User: What is the target, and where does the binder sit?

Model: The target is an ASCH domain-containing protein from the bacterial candidate phyla. An antibody Fv is modelled against several of its strands, its N-terminus and a neighbouring helix. All structures and shifts in binding here are predictions, not measurements.

User: The target sequence is: MIHELKLQPAPFNAITAGTKGIECRLYDEKRQQIQLGDTLIFKRNPELEQTISAEVIGLLRYPTFSALFADFSPQMFGGESVEALEKLIYSFYSKEDEAKFGVLGIRIRLVD

The starting Fv is: VH: QITLKESGPTLVKPTQTLTLTCTFSGFSTTLKHKIFSWIRQPPGKALEWLASIVDSGPAGYNPSLKSRLTVTKDTSKNQVVLTMTNMDPVDTATYYCARTAFDVFHYWGQGTLVTVSS VL: DIQMTQSPSSLSTSVGDRVTITCRASQDINDDLAWYQQKPGKAPKLLIYDATTLQSGVASRFSGSGSGTDFTFTISSLQPEDVATYFCQQSYNQPLTFGQGTKLEIK

Predicted structure:
């Protein structure tokens, strides 16, 4: 299955550089369709013209983003620190939705 | 400008295999991972998504039709090919190809009517 | 599969009137809804995606609103060229599914 995901420039560049190996999202119904071996196409905001193709090699379920960030180095998520990661992620997602859906960490391997 | 055009037979007998080709042009050569889709519309009925394919990559299929569908891409010819096996009169529809982004169909071909009849 | 139900199935009204068409999803689809216009014998044309965002080149009299399960498509002042069938489509989960359509006619 093919899944398109938008990324901000910093996390997009971190995937290109090979330092970001985990993308994280709410585990909503849309993200529940992601399976091992599926293809992710990341598109760089705001133009959505630059892309990266990756294979899903791991699916990590967590109750919160903070719990996920605690188990890996910040660089695996494309961030400098857990604090910076939390500030960024909670600018996109509410604590209410986090509690409702939980969190998905998606381990990736570039295929370009 | 971006163009998509469907080509193939307009009449198919029951049990035969349908092969349709979508030829596209006008896309920037700097765009990677273009997604193309096949959608059909039976006369007077709703549109039905059939499949999507990344250029030179994998395809995704409507689960209700997956056993009958194959989509391939020939990047050298700017073509996406739909194959649908064991055609039946209920498969009579206009078949469209479309350029897809984020599961929305931004550009459509003109469509081709395929009639399945003995 | 996510079912999309449109209302009304047909509508006849006058040039200059406000037109409202509704679309209901069988489950929460967030803002992942598109609206298309289809004239007889032609391919659909994308008007609105992400529930409210106008596609480039689409007239400002077209608008969309709603989120979750209930969505509304509006033509603020009907023009003669707007006679068509209008479809909603969810872009939340595969298989991608469409509403049955609303046929719009002028009195």
């Amino acid at each position: 299955m093919i899944h398109e995901l938008k990324l901000q420039p910093a996390p997009f560049n971190a995937i290109t550089a090979g330092t970001k190996g985990i993308e994280c999202r709410l585990y909503d119904e849309k993200r529940q369709q992601i399976q091992l071996g599926d293809t992710l196409i990341f598109k760089r905001n705001p133009e959505l013209e630059q892309t990266i193709s990756a294979e899903v090699i791991g699916l990590l379920r967590y109750p919160t983003f903070s719990a996920l960030f605690a188990d890996f180095s910040p660089q695996m998520f494309g961030g400098e620190s857990v604090e910076a990661l939390e500030k960024l992620i909670y600018s996109f997602y509410s604590k209410e939705d986090e509690a409702k859906f939980g969190v998905l960490g998606i381990r990736i391997r570039l295929v370009d | 400008q971006i163009t998509l055009k469907e080509s193939g037979p307009t009449l198919v007998k029951p049990t035969q295999t349908l092969t349709l080709t979508c030829t596209f042009s006008g896309f920037s050569t700097t765009l990677k991972h273009k997604i193309f889709s096949w959608i059909r519309q039976p006369p007077g009925k709703a549109l039905e998504w059939l499949a999507s394919i990344v250029d030179s990559g994998p395809a995704g299929y409507n689960p209700s039709l997956k056993s009958r569908l194959t989509v391939t891409k020939d990047t050298s010819k700017n073509q996406v090919v739909l194959t649908m096996t064991n055609m039946d009169p209920v498969d009579t529809a206009t078949y469209y190809c479309a350029r897809t982004a984020f599961d929305v169909f931004h550009y459509w071909g003109q469509g081709t009517l395929v009639t399945v009849s003995s | 599969d996510i079912q999309m139900t449109q209302s009304p199935s047909s509508l006849s009204t006058s040039v200059g009137d406000r037109v409202t068409i509704t679309c209901r999803a069988s489950q929460d689809i967030n803002d992942d809804l598109a609206w298309y216009q289809q004239k007889p014998g032609k391919a659909p044309k994308l008007l609105i995606y992400d529930a409210t965002t106008l596609q480039s080149g689409v007239a400002s009299r077209f608008s969309g609103s709603g989120s979750g399960t209930d969505f509304t498509f509006t033509i603020s002042s009907l023009q003669p060229e707007d006679v068509a069938t209008y479809f909603c489509q969810q872009s939340y989960n595969q298989p991608l599914t469409f509403g049955q359509g609303t046929k719009l006619e002028i009195k």

How do they meet?

Model: Numbering is sequential along each chain, with HC for heavy and LC for light. HC His33, Ile35 and Val54 surround target Ile41, while HC Phe102 lies along target Glu4 to Lys6. LC Tyr92 and Asn93 rest against target Lys30, which forms a salt bridge with LC Asp32. Each step is compared with the reference, the best design so far.

User: What comes of changing HC valine 54 to leucine?

Model: Predicted binding is much weaker. Valine sits against target Ile2 and Ile41, and the variant cannot be placed reliably, so its contacts offer no explanation. Valine stays.

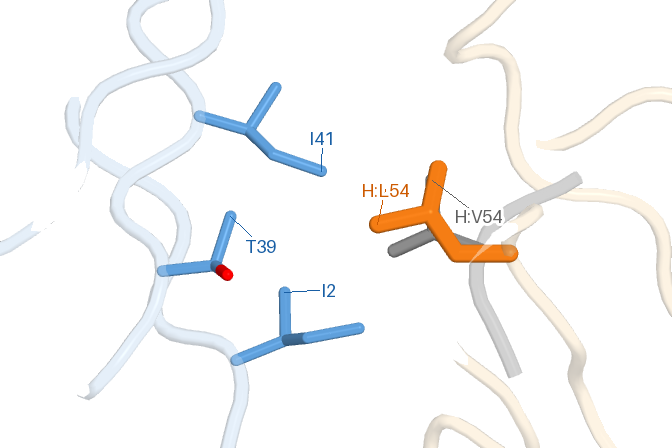
HC valine 54 to leucine near target Ile2, Thr39 and Ile41, with the old side chain gray, the new one orange and target residues blue. The close-ups each come from a single predicted structure, whose polar contacts are dashed; a bond that most other predictions lack is treated as absent in the text.

User: And HC phenylalanine 102 to arginine, with LC tyrosine 92 to tryptophan?

Model: The pair is expected to reduce affinity greatly and is dropped. The phenylalanine touches target Glu4, Leu5, Lys6, Lys43 and Leu48, and the tyrosine meets target Glu29 and Lys30. No dependable pose emerges afterwards. Arginine might be repelled by the nearby lysines, but either change could be responsible.

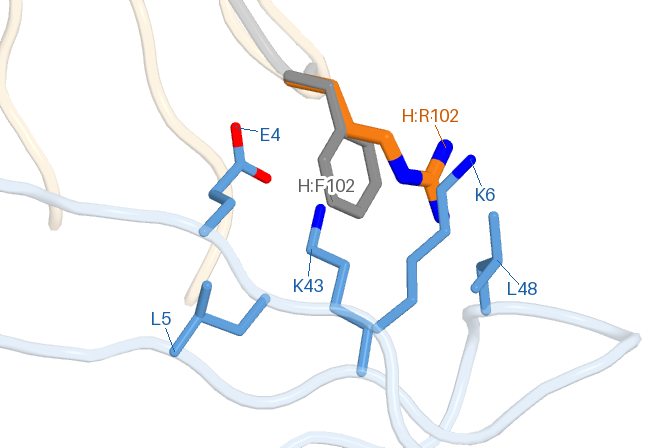
HC phenylalanine 102 to arginine, laid onto the reference pose beside target Glu4, Leu5, Lys6, Lys43 and Leu48.

User: What about HC glycine 60 to aspartate?

Model: This is predicted to boost binding greatly and becomes the reference. Glycine only grazes target Ile2, whereas aspartate rests on Met1 and Ile2 and hydrogen bonds to the Ile2 backbone. Its carboxylate is a good acceptor for a backbone NH, and probably anchors the target's N-terminus.

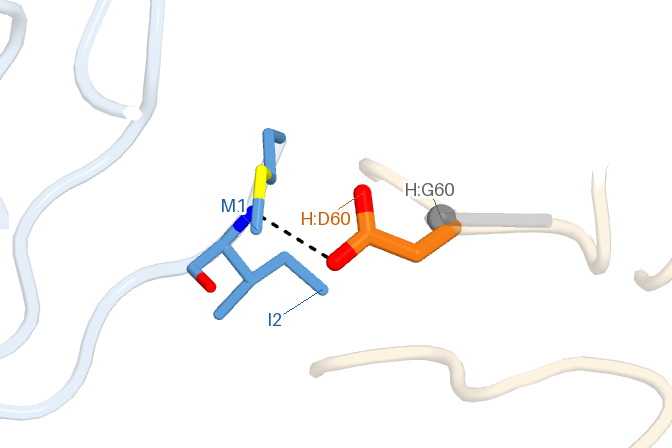
HC glycine 60 to aspartate, with target Met1 and Ile2.

User: And HC aspartate 60 to asparagine?

Model: Predicted binding is sharply reduced, so aspartate stays. The variant has no trustworthy pose in which to check the contacts with target Met1 and Ile2. The two side chains are similar in size, which suggests that the carboxylate itself matters.

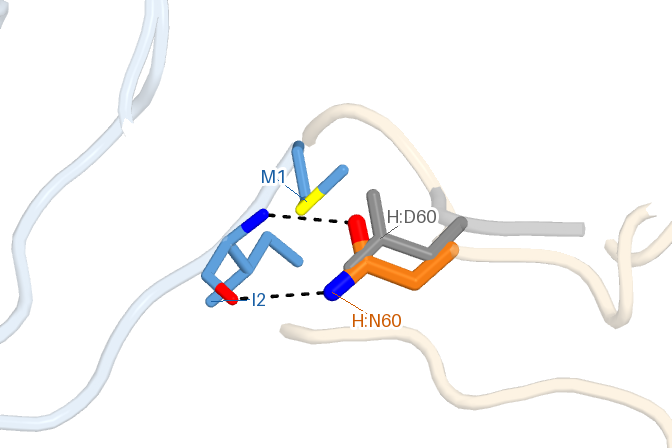
HC aspartate 60 to asparagine, with target Met1 and Ile2.

User: How does LC serine 91 to lysine fare?

Model: It is expected to reduce affinity and is not kept. Serine hardly reaches target Lys30, while the new residue makes a backbone hydrogen bond to it. However, LC Tyr92 loses its hydrogen bond to the target Lys30 backbone, and LC Gln94 loses its bond to target Gln33. The longer side chain may unsettle the loop.

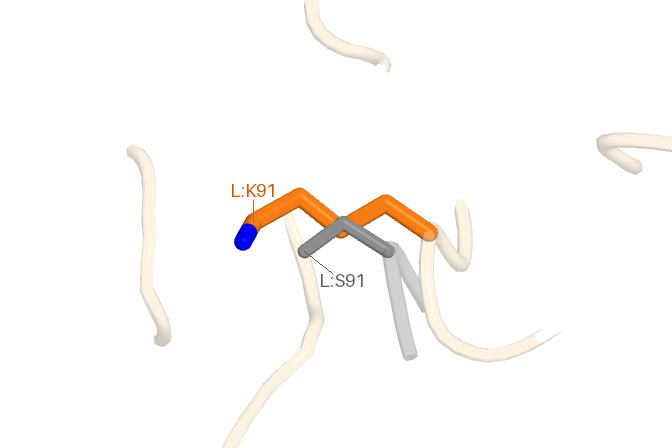
LC serine 91 to lysine, with no target residue close enough to draw.

User: What about HC phenylalanine 102 to leucine?

Model: Predicted binding is weaker, so phenylalanine remains. Leucine keeps the backbone hydrogen bond to target Glu4 and still touches Glu4, Lys6 and Lys43, but loses Leu5. The broad ring probably covers this strand surface more fully.

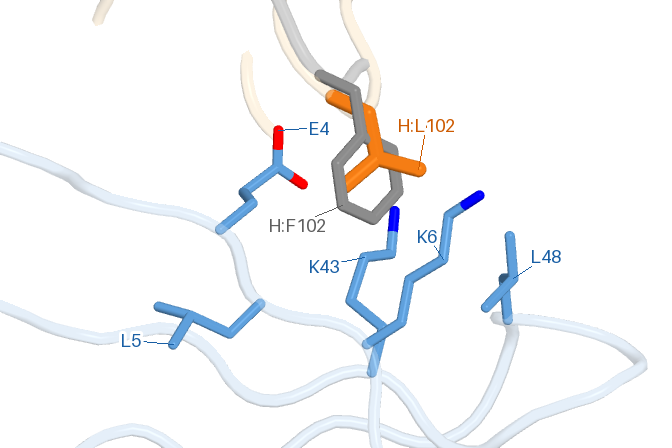
HC phenylalanine 102 to leucine, with target Glu4, Leu5, Lys6, Lys43 and Leu48.

User: And LC asparagine 93 to histidine?

Model: This change is expected to enhance affinity and joins the reference. Both residues lie against target Gln33, so the contacts do not explain the gain.

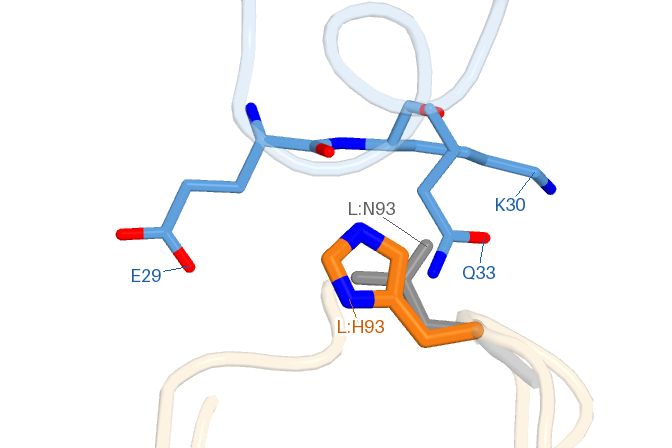
LC asparagine 93 to histidine, with target Glu29, Lys30 and Gln33.

User: What comes of HC proline 58 to lysine, with LC histidine 93 to isoleucine?

Model: Predicted binding is improved, and both are carried forward. Proline only brushes target Ile2 and Thr39, while lysine lies along Met1 and Ile2 and hydrogen bonds to the Gly37 backbone. Its long carbon chain suits packing, and its amine suits a carbonyl. Isoleucine keeps target Gln33 and adds Glu29 and Lys30, plausibly against their nonpolar stems. This step cannot divide the credit.

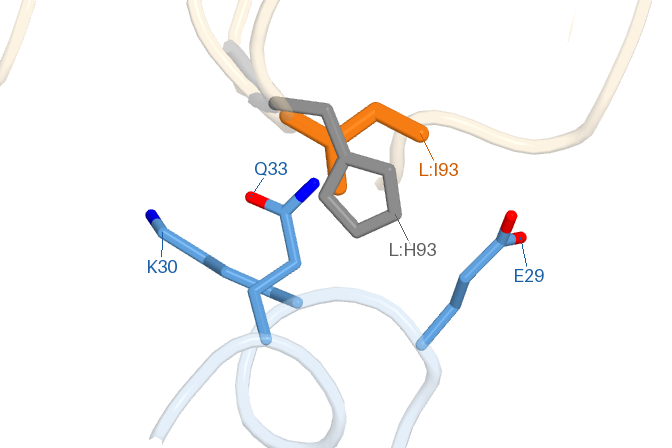
LC histidine 93 to isoleucine, with target Glu29, Lys30 and Gln33.

User: And HC threonine 29 to proline, with HC valine 54 to leucine?

Model: Predicted binding is essentially unchanged, and the reference stands. Neither residue at HC 29 holds a steady target contact, and leucine meets target Ile2 and Ile41 as valine does. HC Lys58 gains contact with target Thr39, while HC Ile35 loses target Ile41.

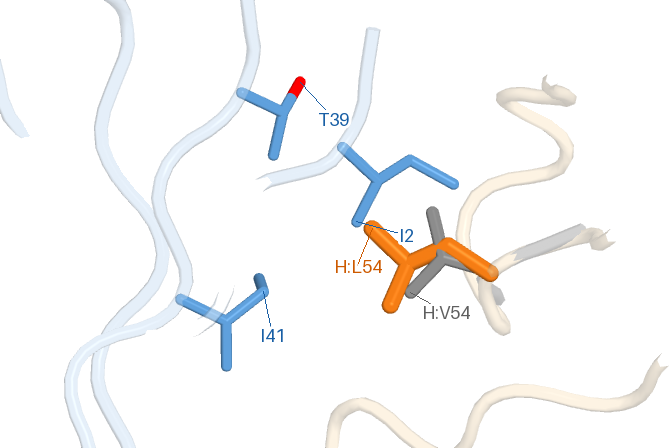
HC valine 54 to leucine, with target Ile2, Thr39 and Ile41.

User: What about HC valine 54 to leucine alone?

Model: Expected affinity stays about level, so valine remains. Leucine again touches target Ile2 and Ile41, and HC Ile35 again loses Ile41. The same change is very costly in the starting design, so the contacts added since may make the interface more tolerant.

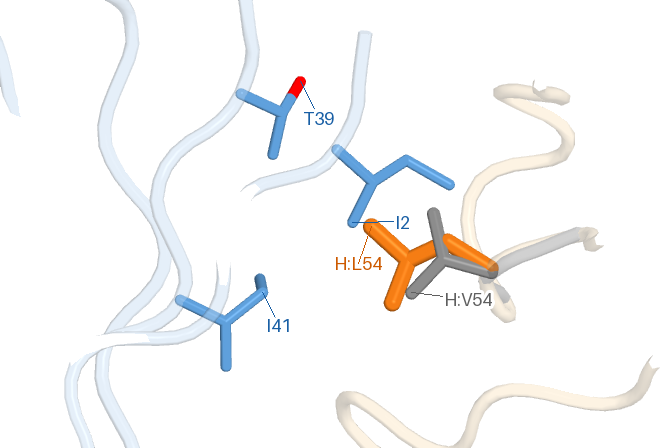
HC valine 54 to leucine as a single change, beside target Ile2, Thr39 and Ile41.

User: How does HC lysine 58 to glycine fare?

Model: It is predicted to diminish binding, so lysine stays. Glycine only skims target Ile2, giving up Met1 and the hydrogen bond to Gly37, and HC Ile35 loses target Ile41. This suggests that the lysine side chain contributes in its own right.

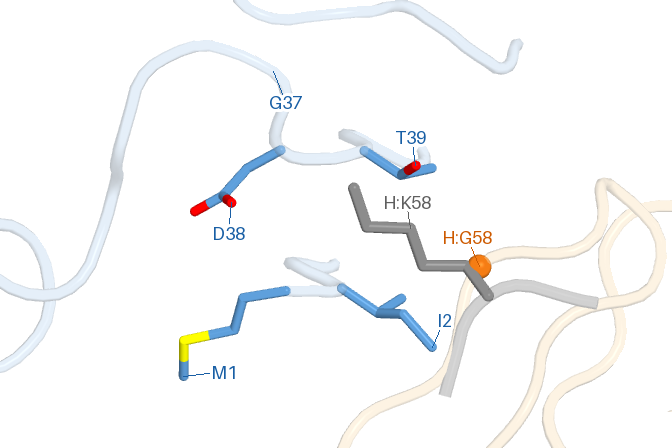
HC lysine 58 to glycine, with target Met1, Ile2, Gly37, Asp38 and Thr39.

User: And HC threonine 29 to proline alone?

Model: Predicted binding is about the same, and the change is not kept. Neither residue engages the target steadily. HC Lys32 gains a backbone hydrogen bond to target Thr51, without evident benefit.

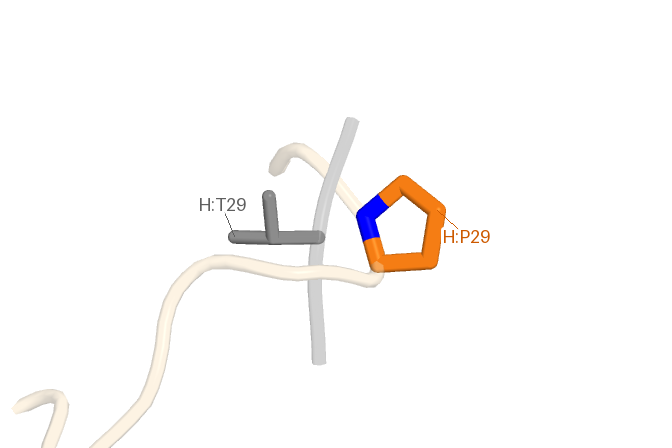
HC threonine 29 to proline, with no target residue close enough to draw.

User: What about HC alanine 101 to isoleucine?

Model: Little difference in affinity is expected, so alanine stays. Both residues only graze target Glu4 and Lys43. HC Lys32 gains the backbone bond to target Thr51, but HC Asp103 comes near the like-charged target Glu4, and the effects may offset each other.

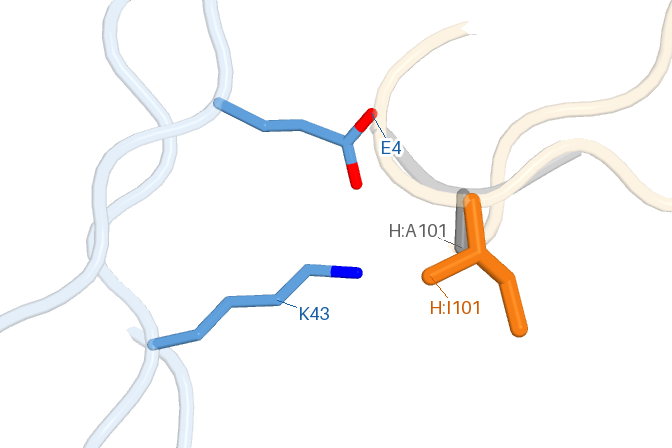
HC alanine 101 to isoleucine, with target Glu4 and Lys43.

User: And HC histidine 33 to serine, with HC aspartate 60 to tryptophan?

Model: Predicted binding is far weaker, and neither is kept. Serine retains target Ile41 and the hydrogen bond to Thr51, but lacks histidine's contacts with Ile52 and Ser53. Tryptophan touches target Ile2 but loses Met1 and the backbone hydrogen bond.

Elsewhere, HC Ile35 and Val54 both lose target Ile41, HC Lys58 shifts its hydrogen bond from target Gly37 to Thr39, and LC Asp50 gains a salt bridge with target Lys6. The interface seems to rearrange, and neither change can be blamed alone.

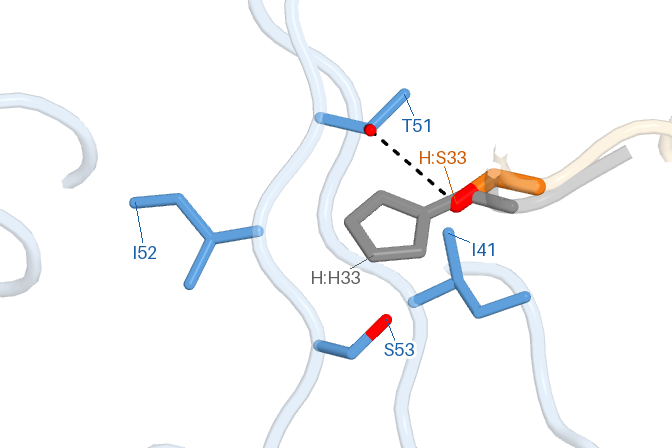
HC histidine 33 to serine, with target Ile41, Thr51, Ile52 and Ser53.

User: How does HC lysine 32 to glutamine fare?

Model: It leaves predicted binding roughly unchanged, so lysine stays. Lysine only brushes target Thr51, and glutamine makes similarly faint contact with Thr51 and Asp112.

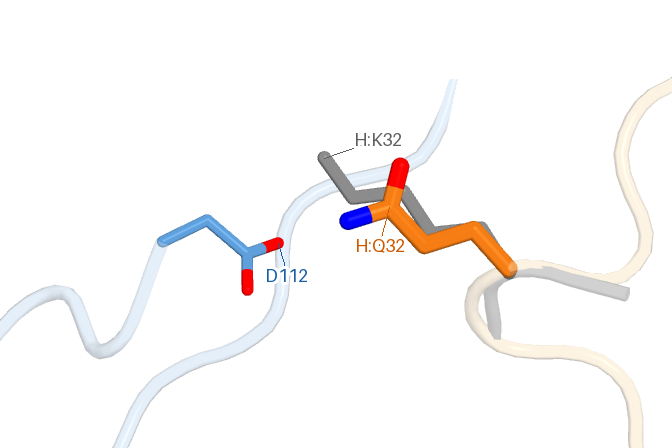
HC lysine 32 to glutamine, with target Asp112.

User: And HC lysine 32 to arginine?

Model: Predicted binding again holds about steady, and the reference stands. Arginine also just skims target Thr51 and Asp112, so this side chain is probably too peripheral for its charge to matter.

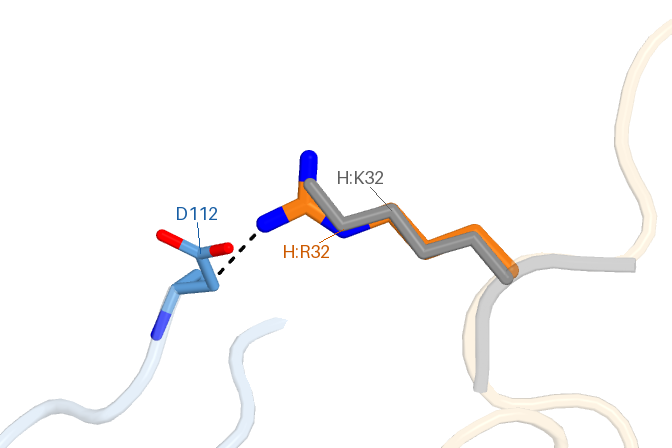
HC lysine 32 to arginine, with target Asp112.

User: Which design is best overall?

Model: The one carrying HC proline 58 to lysine, HC glycine 60 to aspartate and LC asparagine 93 to isoleucine. Its predicted binding is far stronger than the starting design's, and its interface is modelled with confidence.

Its sequence is: VH: QITLKESGPTLVKPTQTLTLTCTFSGFSTTLKHKIFSWIRQPPGKALEWLASIVDSGKADYNPSLKSRLTVTKDTSKNQVVLTMTNMDPVDTATYYCARTAFDVFHYWGQGTLVTVSS VL: DIQMTQSPSSLSTSVGDRVTITCRASQDINDDLAWYQQKPGKAPKLLIYDATTLQSGVASRFSGSGSGTDFTFTISSLQPEDVATYFCQQSYIQPLTFGQGTKLEIK

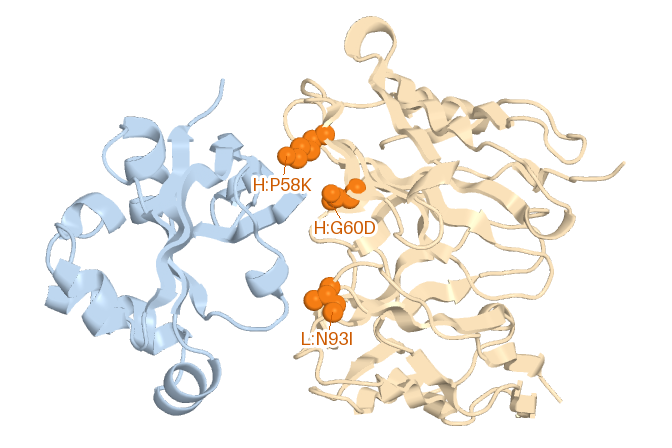
The final complex, with the target pale blue, the binder pale orange and side chains that differ from the start as orange spheres.

User: What does this target want from a binder?

Model: The predictions favor side chains that cover target Met1 and Ile2 while hydrogen bonding to the target backbone: aspartate at HC 60 and lysine at HC 58. They also favor an aromatic ring at HC 102, across target Glu4 to Lys6. HC His33, Ile35 and Val54 enclose target Ile41, with valine the safer hydrophobic choice at 54.

Around the target's helix, the favored design packs LC Tyr92 and Ile93 against target Glu29 and Lys30, though isoleucine is never assessed alone. It also keeps polar links from LC Gln27, Asp32 and Gln94 to target Glu29, Lys30 and Gln33, respectively.

The predictions argue against glycine or asparagine at HC 60, glycine at HC 58, leucine at HC 102 and lysine at LC 91. They also disfavor pairing HC Arg102 with LC Trp92, or HC Ser33 with HC Trp60. The changes at HC 29, 32 and 101, which scarcely reach the target, offer no predicted gain.